Client: What is the target, and where does the antibody sit on it?

Consultant: It is a DUF6941 family protein from Actinomycetes. The site spans several strands and nearby loops, mixing hydrophobic and charged side chains. Every structure and outcome here comes from a prediction of the interface, with nothing measured in a lab.

Client: The target sequence is: MRIHLLLADSAQADPTGKVHALGIGWTVTSTPTPPAALIAMIWVEWHEANQKFNLTGSLVDGDGKEIDVDGPDGFGPVRFEGVIEAGRPPGLPPGTDQMMPLVVNLGPGLKLTPGYRYEWRVKIDTMPNPTIGVAGFLIRPNS

The starting antibody Fv is: VH: QVQLQQSGPELEKPGASVKISCKASGYDFTDHNLNWVKQSHGKSLEWIGLISPQMGVTSYNQKFRGKATLTVDKSSSTAYMDLLSLTSEDSAVYFCARNGFYYINGVYWGSGTPVTVSS VL: DIELTQSPAIMSASPGEKVTMTCSASSSVDYLHWYQQKSGTSPKRWIYDASRLESGVPGRFSGSGSGNSYSLTISSVEAEDDATYYCQQESQLPRTFGSGTKVEIK

The two are predicted to dock like this:
Amino acid sequence: MRIHLLLADSAQADPTGKVHALGIGWTVTSTPTPPAALIAMIWVEWHEANQKFNLTGSLVDGDGKEIDVDGPDGFGPVRFEGVIEAGRPPGLPPGTDQMMPLVVNLGPGLKLTPGYRYEWRVKIDTMPNPTIGVAGFLIRPNS
Amino acid sequence: QVQLQQSGPELEKPGASVKISCKASGYDFTDHNLNWVKQSHGKSLEWIGLISPQMGVTSYNQKFRGKATLTVDKSSSTAYMDLLSLTSEDSAVYFCARNGFYYINGVYWGSGTPVTVSS
Amino acid sequence: DIELTQSPAIMSASPGEKVTMTCSASSSVDYLHWYQQKSGTSPKRWIYDASRLESGVPGRFSGSGSGNSYSLTISSVEAEDDATYYCQQESQLPRTFGSGTKVEIK
């Protein structure tokens, strides 16, 4: 299994499961953070199809330490979770990978420290080792 | 305000099926997983499973495979649990619960749906 | 499946007493939470990540532990603490709960 994380200004899944995104490619932002989206592109190998995997996500600092933020539901760490499963559509050759997009809408207002680096981390419970994706960003320094 | 409004009490006979609803409000329904939990006679809690509304993917506790089926209706922001082939062992209170997702405070539970299976 | 064993199953305490309950996991867990449930109500997450109090939880509550062994302590119980307390793990699927510790305040 492979995972690529992208930060965007906005993203939305359509009814077919495709993702539409605007403003991909930033690595520097402000505090409090503006509205954003995290897009997880998850490549599921043929032998991993028809299996369920637990997905967890978190916001960490440059040392990989989970941070607490003041958010709309109160003070605490920023986390999300999911469960993923790819099927095997009829007629596909063995060894055909599938890409499954997951959209995480990141509301505005995370109060982060100027000049510091942060990462969104996504962990999928593959064996023997978890599959990990990261999307790093810098909070614009004070000048 | 996040709210999870569950359907009312059910009284059923053995062998019947029941469908419990959990209507969500106060948040974007597709942004959060919904969990289902069984509690027999106010005793221990058993995790039944979860559903991801964005992906339509479910994960079940093996104990409840073939007993419970989880679905969602995105247009009504409603999650459902079907319980099949009811026995007296299925008599319990069933809760839906949403974990905190994004700004992770606030685990929200429905008020519970009592199901009584009488012989 | 990760089994969570709670001890004791039932305890009695008088107001002002210190109580401690334990949760033992069959394998190491990263995310261990405590729930409080009062009779006739839905469970409420009370302590998350072993030691972090939910908003509005009184400071007399504390949680500690890591890996396989966790505890919840009430430094000086009050009548409103009369409830059943459950530990829960969210490290693996299936999610699992402990059997509960019922605290009865005299």

Consultant: Numbering is sequential along each chain. H: and L: mark the antibody's heavy and light chains; residues without a prefix are the target's. Each candidate is built on the running best and compared with it.

Client: Framework residue L:Tyr48 grazes Phe75, Gly76 and Pro77. Does L:Tyr48 to Asn favour or disfavour predicted binding?

Consultant: It strongly disfavours predicted binding, so the starting design stays. No reliable pose emerges. The ring may support neighbouring binder loops, as its light contacts hardly explain the loss.

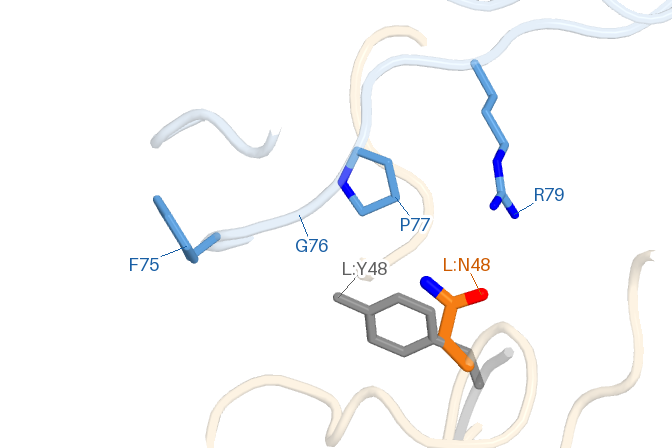
L:Tyr48 to Asn, with the old side chain gray, the new one orange, and target residues Phe75, Gly76, Pro77 and Arg79 blue. Only one of the repeated predictions is pictured each time, with dashes for its possible hydrogen bonds; the text counts only contacts that most of the models share.

Client: In CDR-H1, H:Asn33 lies against Glu81 and hydrogen-bonds to its backbone. True or false: H:Asn33 to Val weakens predicted binding.

Consultant: False, it is predicted to bind more strongly and becomes the running best. Valine gives up that bond but rests on Glu81 and Gly82, while H:Asp31 gains a hydrogen bond to Asn105. A compact nonpolar group probably fits this strand better.

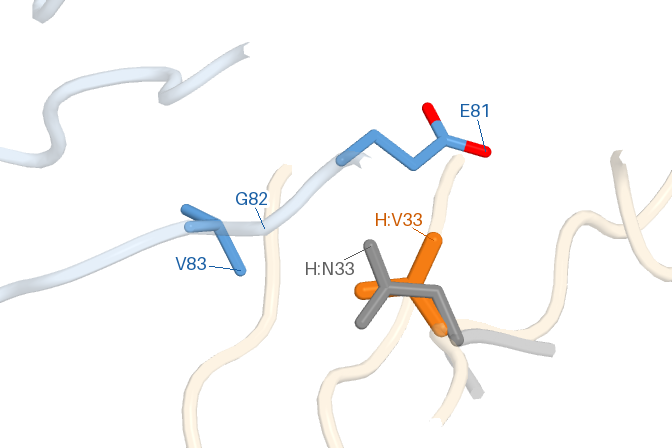
H:Asn33 to Val beside Glu81, Gly82 and Val83.

Client: H:Val57 in CDR-H2 covers Val83, Ile84 and Glu85; H:Ile104 in CDR-H3 skims Asp73, Gly74, Phe75 and Pro77. Which way do H:Val57 to Glu and H:Ile104 to Val push binding?

Consultant: Downward, in the prediction, so neither is kept. H:Val104 settles against Asp73 and Gly74, but H:Glu57 makes only faint contact. An acid may be unwelcome beside Val83 and Glu85, though the two effects cannot be separated.

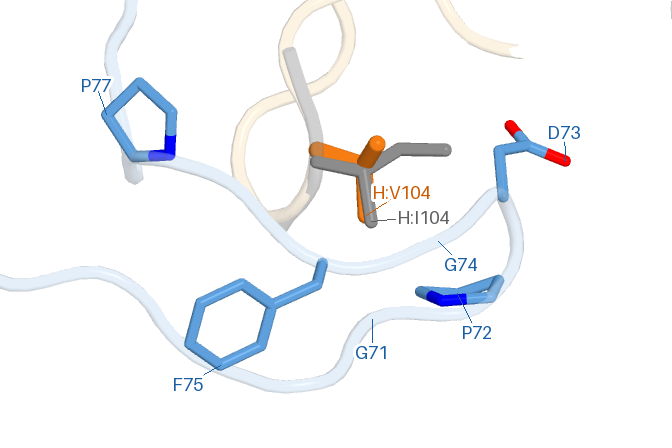
H:Ile104 to Val near Asp73, Gly74, Phe75 and Pro77.

Client: In CDR-H3, H:Asn99 hydrogen-bonds to Glu81, and H:Ile104 still skims the Asp73 loop. Do H:Asn99 to Arg and H:Ile104 to Ser favour or disfavour binding?

Consultant: They favour modelled binding, and both carry forward. Arginine forms a salt bridge with Glu81, despite approaching the positive Arg79. Serine hydrogen-bonds to Asp73's backbone, and H:Phe101 gains a backbone bond with Arg79. Either mutation could be seating the loop better.

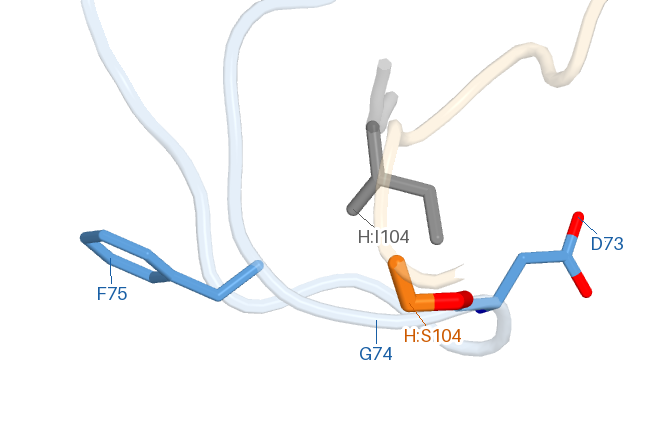
H:Ile104 to Ser by Asp73, Gly74 and Phe75, with the old binder laid onto the new pose.

Client: H:Gln54 in CDR-H2 contacts Ala13, Leu102 and Val103, hydrogen-bonding to Val103's backbone. True or false: H:Gln54 to Met weakens predicted binding.

Consultant: True, it is predicted to be much weaker, so glutamine stays. Methionine only brushes Leu102 and Val103. The exposed backbone probably needs the polar partner that an amide provides.

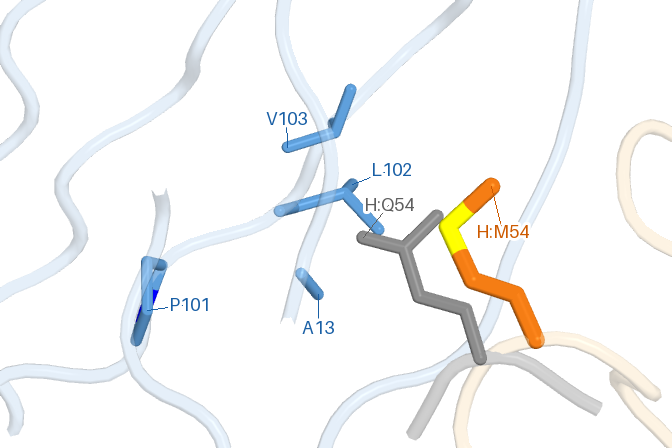
H:Gln54 to Met near Ala13, Leu102 and Val103.

Client: H:Arg99 pairs with Glu81, and H:Tyr103, also in CDR-H3, leans on Pro77 and Arg79. Where do H:Arg99 to Glu and H:Tyr103 to Ser send binding?

Consultant: Sharply downward, as computed, and both are dropped. There is no trustworthy pose to inspect. Repulsion from Glu81 and loss of the ring's packing are both plausible causes.

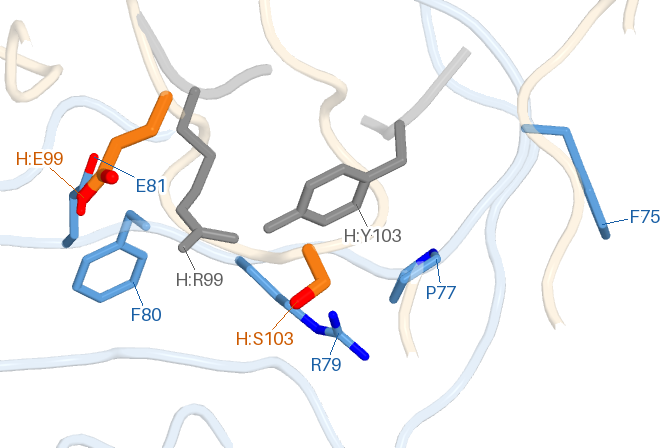
H:Arg99 to Glu and H:Tyr103 to Ser near Pro77, Arg79 and Glu81, with the variant laid onto the earlier pose.

Client: Does H:Tyr103 to Leu alone, at that contact with Pro77 and Arg79, help or hinder?

Consultant: It hinders predicted binding, so tyrosine remains. Leucine just reaches Gly71, Gly74 and Val78. A flat ring likely lies against proline and arginine better than a branched chain does.

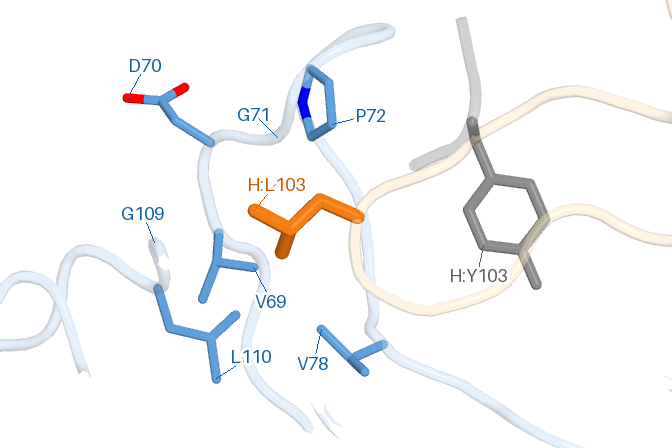
H:Tyr103 to Leu near Gly71, Pro72 and Val78, with the old binder laid onto the new pose.

Client: L:Arg95 in CDR-L3 forms a salt bridge with Glu81. True or false: L:Arg95 to Lys weakens predicted binding.

Consultant: False, predicted binding strengthens, making this the running best. Lysine keeps the bridge, and H:Ser59 gains a hydrogen bond to Asn54. The smaller charged group may fit more easily around Glu81.

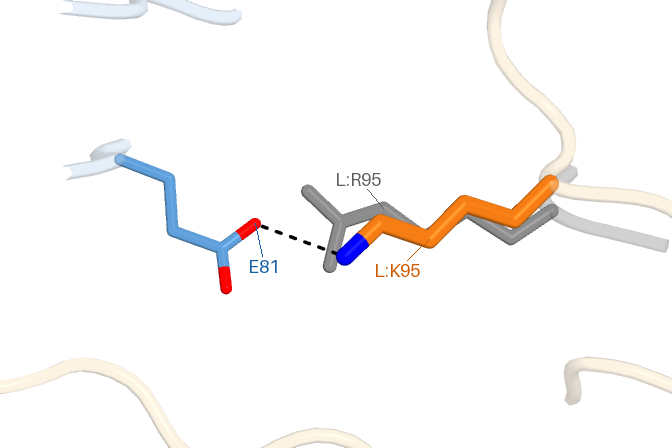
L:Arg95 to Lys beside Glu81.

Client: H:Phe101 in CDR-H3 nestles among Val78, Phe80, Leu106 and Trp120, its backbone bonded to Arg79's. In which direction does H:Phe101 to Tyr move binding?

Consultant: Far downward in the model, so it is set aside. Tyrosine instead contacts Asn105 and bonds to its backbone, while H:Tyr103 loses a backbone bond with Pro77. The hydrophobic pocket probably cannot accommodate the hydroxyl.

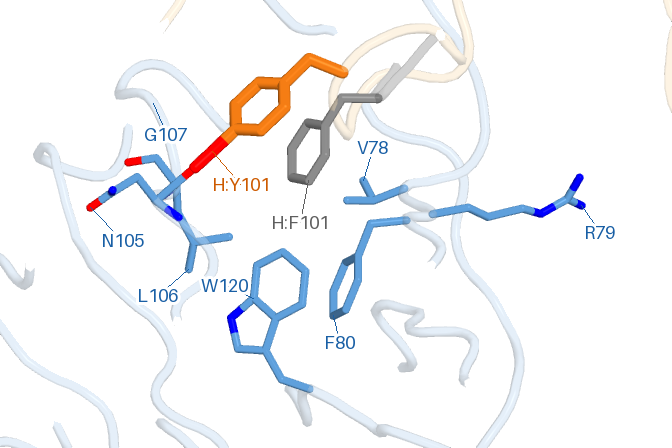
H:Phe101 to Tyr with Val78, Phe80, Asn105, Leu106 and Trp120.

Client: In the same pocket, does H:Phe101 to Leu favour or disfavour binding?

Consultant: It disfavours computed binding, and phenylalanine stays. Leucine merely grazes Asp73, and H:Tyr103's bond with Pro77 again disappears. Hydrophobicity seems insufficient without the ring's reach and shape.

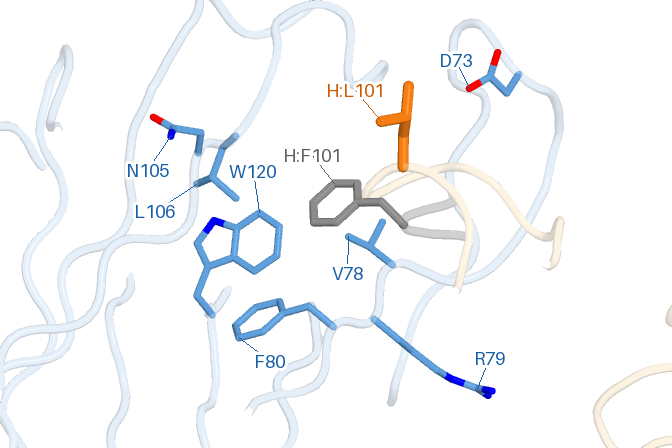
H:Phe101 to Leu with Asp73, Val78, Phe80, Leu106 and Trp120.

Client: H:Val57 covers Val83 through Glu85, while L:His33 in CDR-L1 lightly touches Arg79. True or false: H:Val57 to Leu with L:His33 to Ser weakens predicted binding.

Consultant: True, the predicted loss is large, and neither is kept. Leucine only skims Val83 and Met100, and serine has no consistent contact. Both replacements of H:Val57 lose packing, suggesting its short branched shape matters, but neither comes alone.

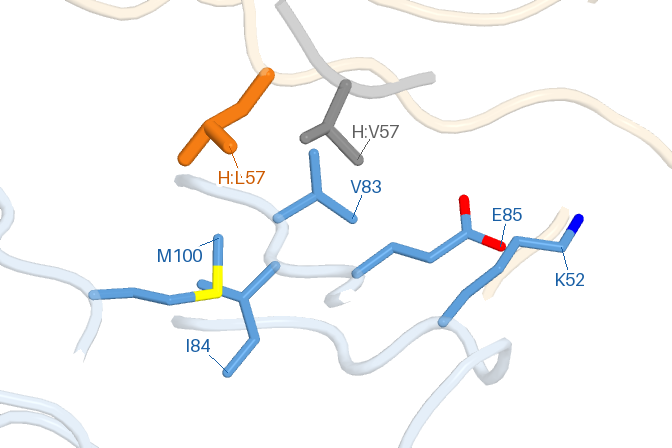
H:Val57 to Leu near Val83, Ile84, Glu85 and Met100.

Client: H:Phe101 occupies its pocket, and H:Asn105 in the same loop rests on Asp73. Which way do H:Phe101 to Trp and H:Asn105 to Gln push binding?

Consultant: Downward, by prediction, leaving the running best unchanged. Tryptophan reaches the same four pocket residues but loses the backbone bond with Arg79, and glutamine scarcely meets Asp73. Extra bulk at either position could be responsible.

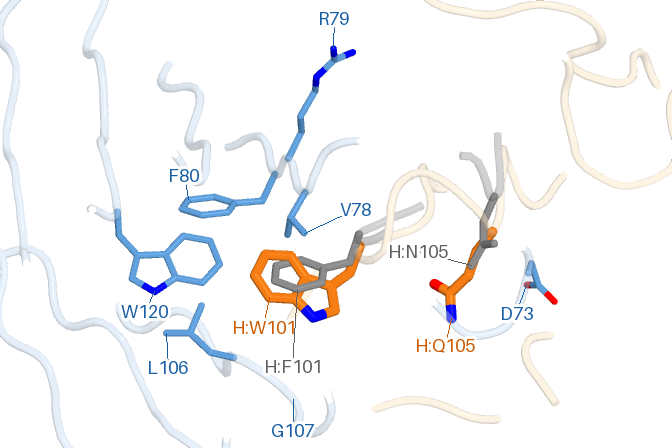
H:Phe101 to Trp and H:Asn105 to Gln with Asp73, Arg79, Phe80 and Trp120.

Client: H:Asp31 in CDR-H1 hydrogen-bonds to the target's Asn105, and H:Leu50 in CDR-H2 contacts Val83. Are H:Asp31 to Ile and H:Leu50 to Phe favourable or unfavourable?

Consultant: Very unfavourable for predicted binding, so both are discarded. Isoleucine touches Asn105 without the bond, phenylalanine spreads over Gly82 and Val83, and H:Tyr103 loses its bond with Pro77. Lost hydrogen bonding, crowding or both may explain it.

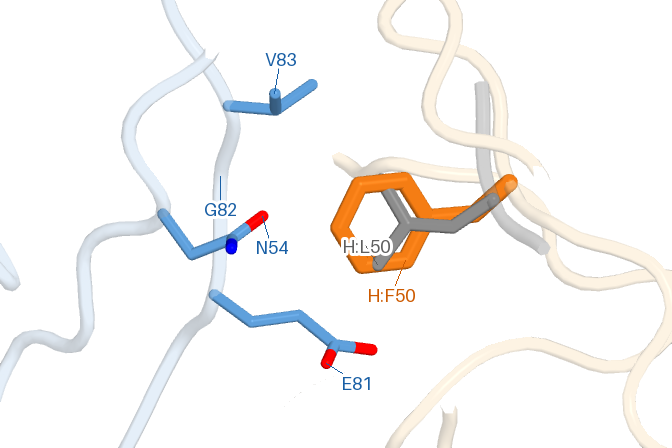
H:Leu50 to Phe near Asn54, Glu81, Gly82 and Val83.

Client: H:Thr58 in CDR-H2 bonds to Lys52 through its own backbone, and H:Asn105 rests on Asp73. True or false: H:Thr58 to Ala with H:Asn105 to Lys weakens predicted binding.

Consultant: False, it is expected to strengthen, and both join the running best. Alanine keeps the backbone bond, lysine adds a salt bridge with Asp73, and H:Tyr102 gains contact with Val69. The charge pair is a plausible contributor, though no candidate isolates it.

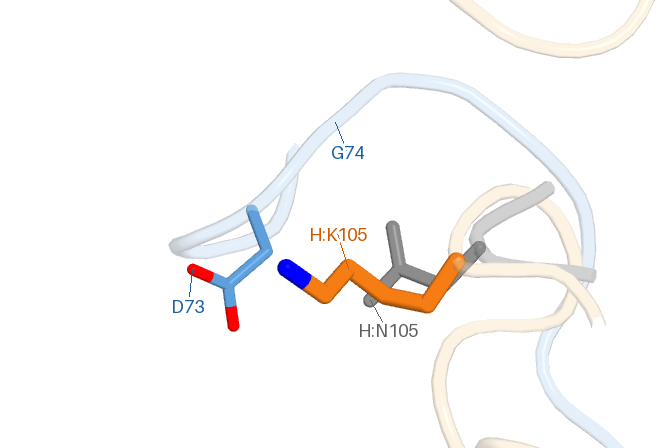
H:Asn105 to Lys beside Asp73 and Gly74.

Client: H:Ser52 in CDR-H2 just brushes Val83. Where does H:Ser52 to Trp take binding?

Consultant: Downward, as modelled, so serine stays. Tryptophan presses on Gly82, Val83 and Leu102, but H:Gln54 and H:Met55 lose packing, and H:Asn35 loses its hydrogen bond to Glu81. The large ring probably displaces its neighbours.

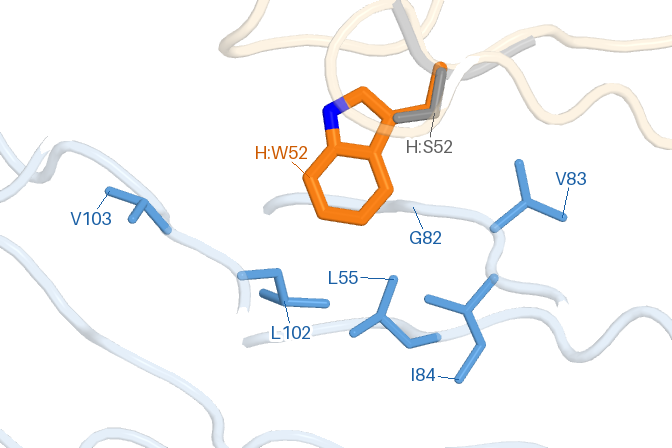
H:Ser52 to Trp near Gly82, Val83, Leu102 and Val103.

Client: H:Arg99 lies against Glu81 in a salt bridge. Does the reversion H:Arg99 to Asn favour or disfavour binding?

Consultant: Neither; predicted binding barely shifts, and arginine is retained. Asparagine's hydrogen bond to Glu81 apparently serves about as well. This hints that H:Ser104 drives the earlier paired gain, although the surrounding sequence now differs.

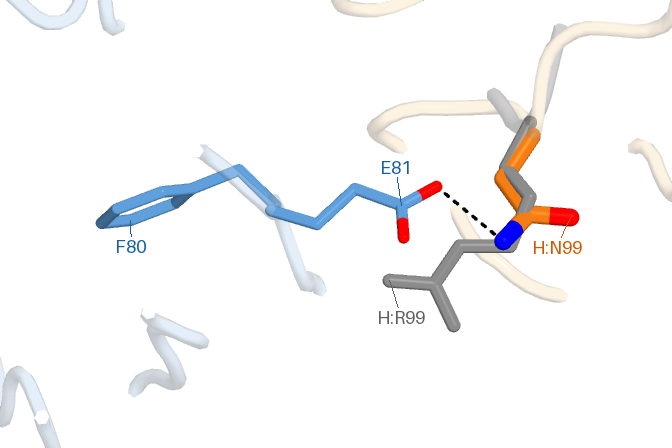
H:Arg99 to Asn beside Phe80 and Glu81.

Client: Which design is best overall?

Consultant: The one carrying H:Asn33 to Val, H:Thr58 to Ala, H:Asn99 to Arg, H:Ile104 to Ser, H:Asn105 to Lys and L:Arg95 to Lys. Its predicted binding is far better than the start's, with a confidently modelled interface.

Its sequence is: VH: QVQLQQSGPELEKPGASVKISCKASGYDFTDHVLNWVKQSHGKSLEWIGLISPQMGVASYNQKFRGKATLTVDKSSSTAYMDLLSLTSEDSAVYFCARRGFYYSKGVYWGSGTPVTVSS VL: DIELTQSPAIMSASPGEKVTMTCSASSSVDYLHWYQQKSGTSPKRWIYDASRLESGVPGRFSGSGSGNSYSLTISSVEAEDDATYYCQQESQLPKTFGSGTKVEIK

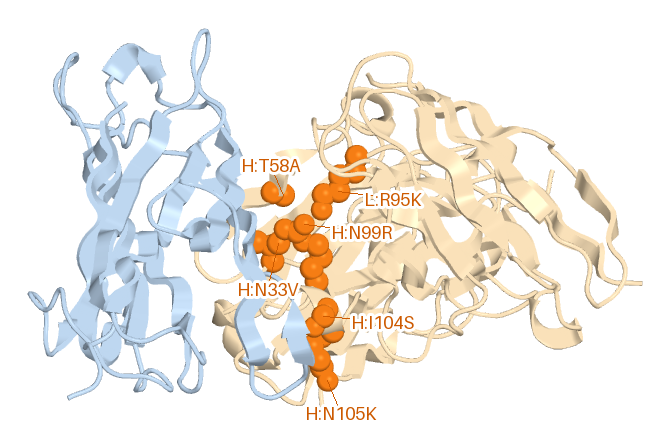
The whole final complex, with the target pale blue, the binder pale orange and side chains that differ from the start as orange spheres.

Client: What does this target want from a binder?

Consultant: The predictions favour H:Phe101 in the pocket formed by Val78, Phe80, Leu106 and Trp120, H:Tyr103 against Pro77 and Arg79, and H:Gln54 bonded to Val103's backbone. They also favour keeping framework L:Tyr48 and placing a compact valine at H:33 and probably H:57.

For the target's acids, they favour positive or polar partners: lysine at L:95 and either arginine or asparagine at H:99 for Glu81. On evidence from paired mutations only, H:Ser104 and H:Lys105 suit the Asp73 loop.

They argue against adding a hydroxyl or removing the ring at H:101, losing the amide at H:54 and putting a bulky ring at H:52. Less certainly, they discourage acids at H:57 or H:99, larger side chains at H:50 or H:101, and giving up H:Asp31's hydrogen bond.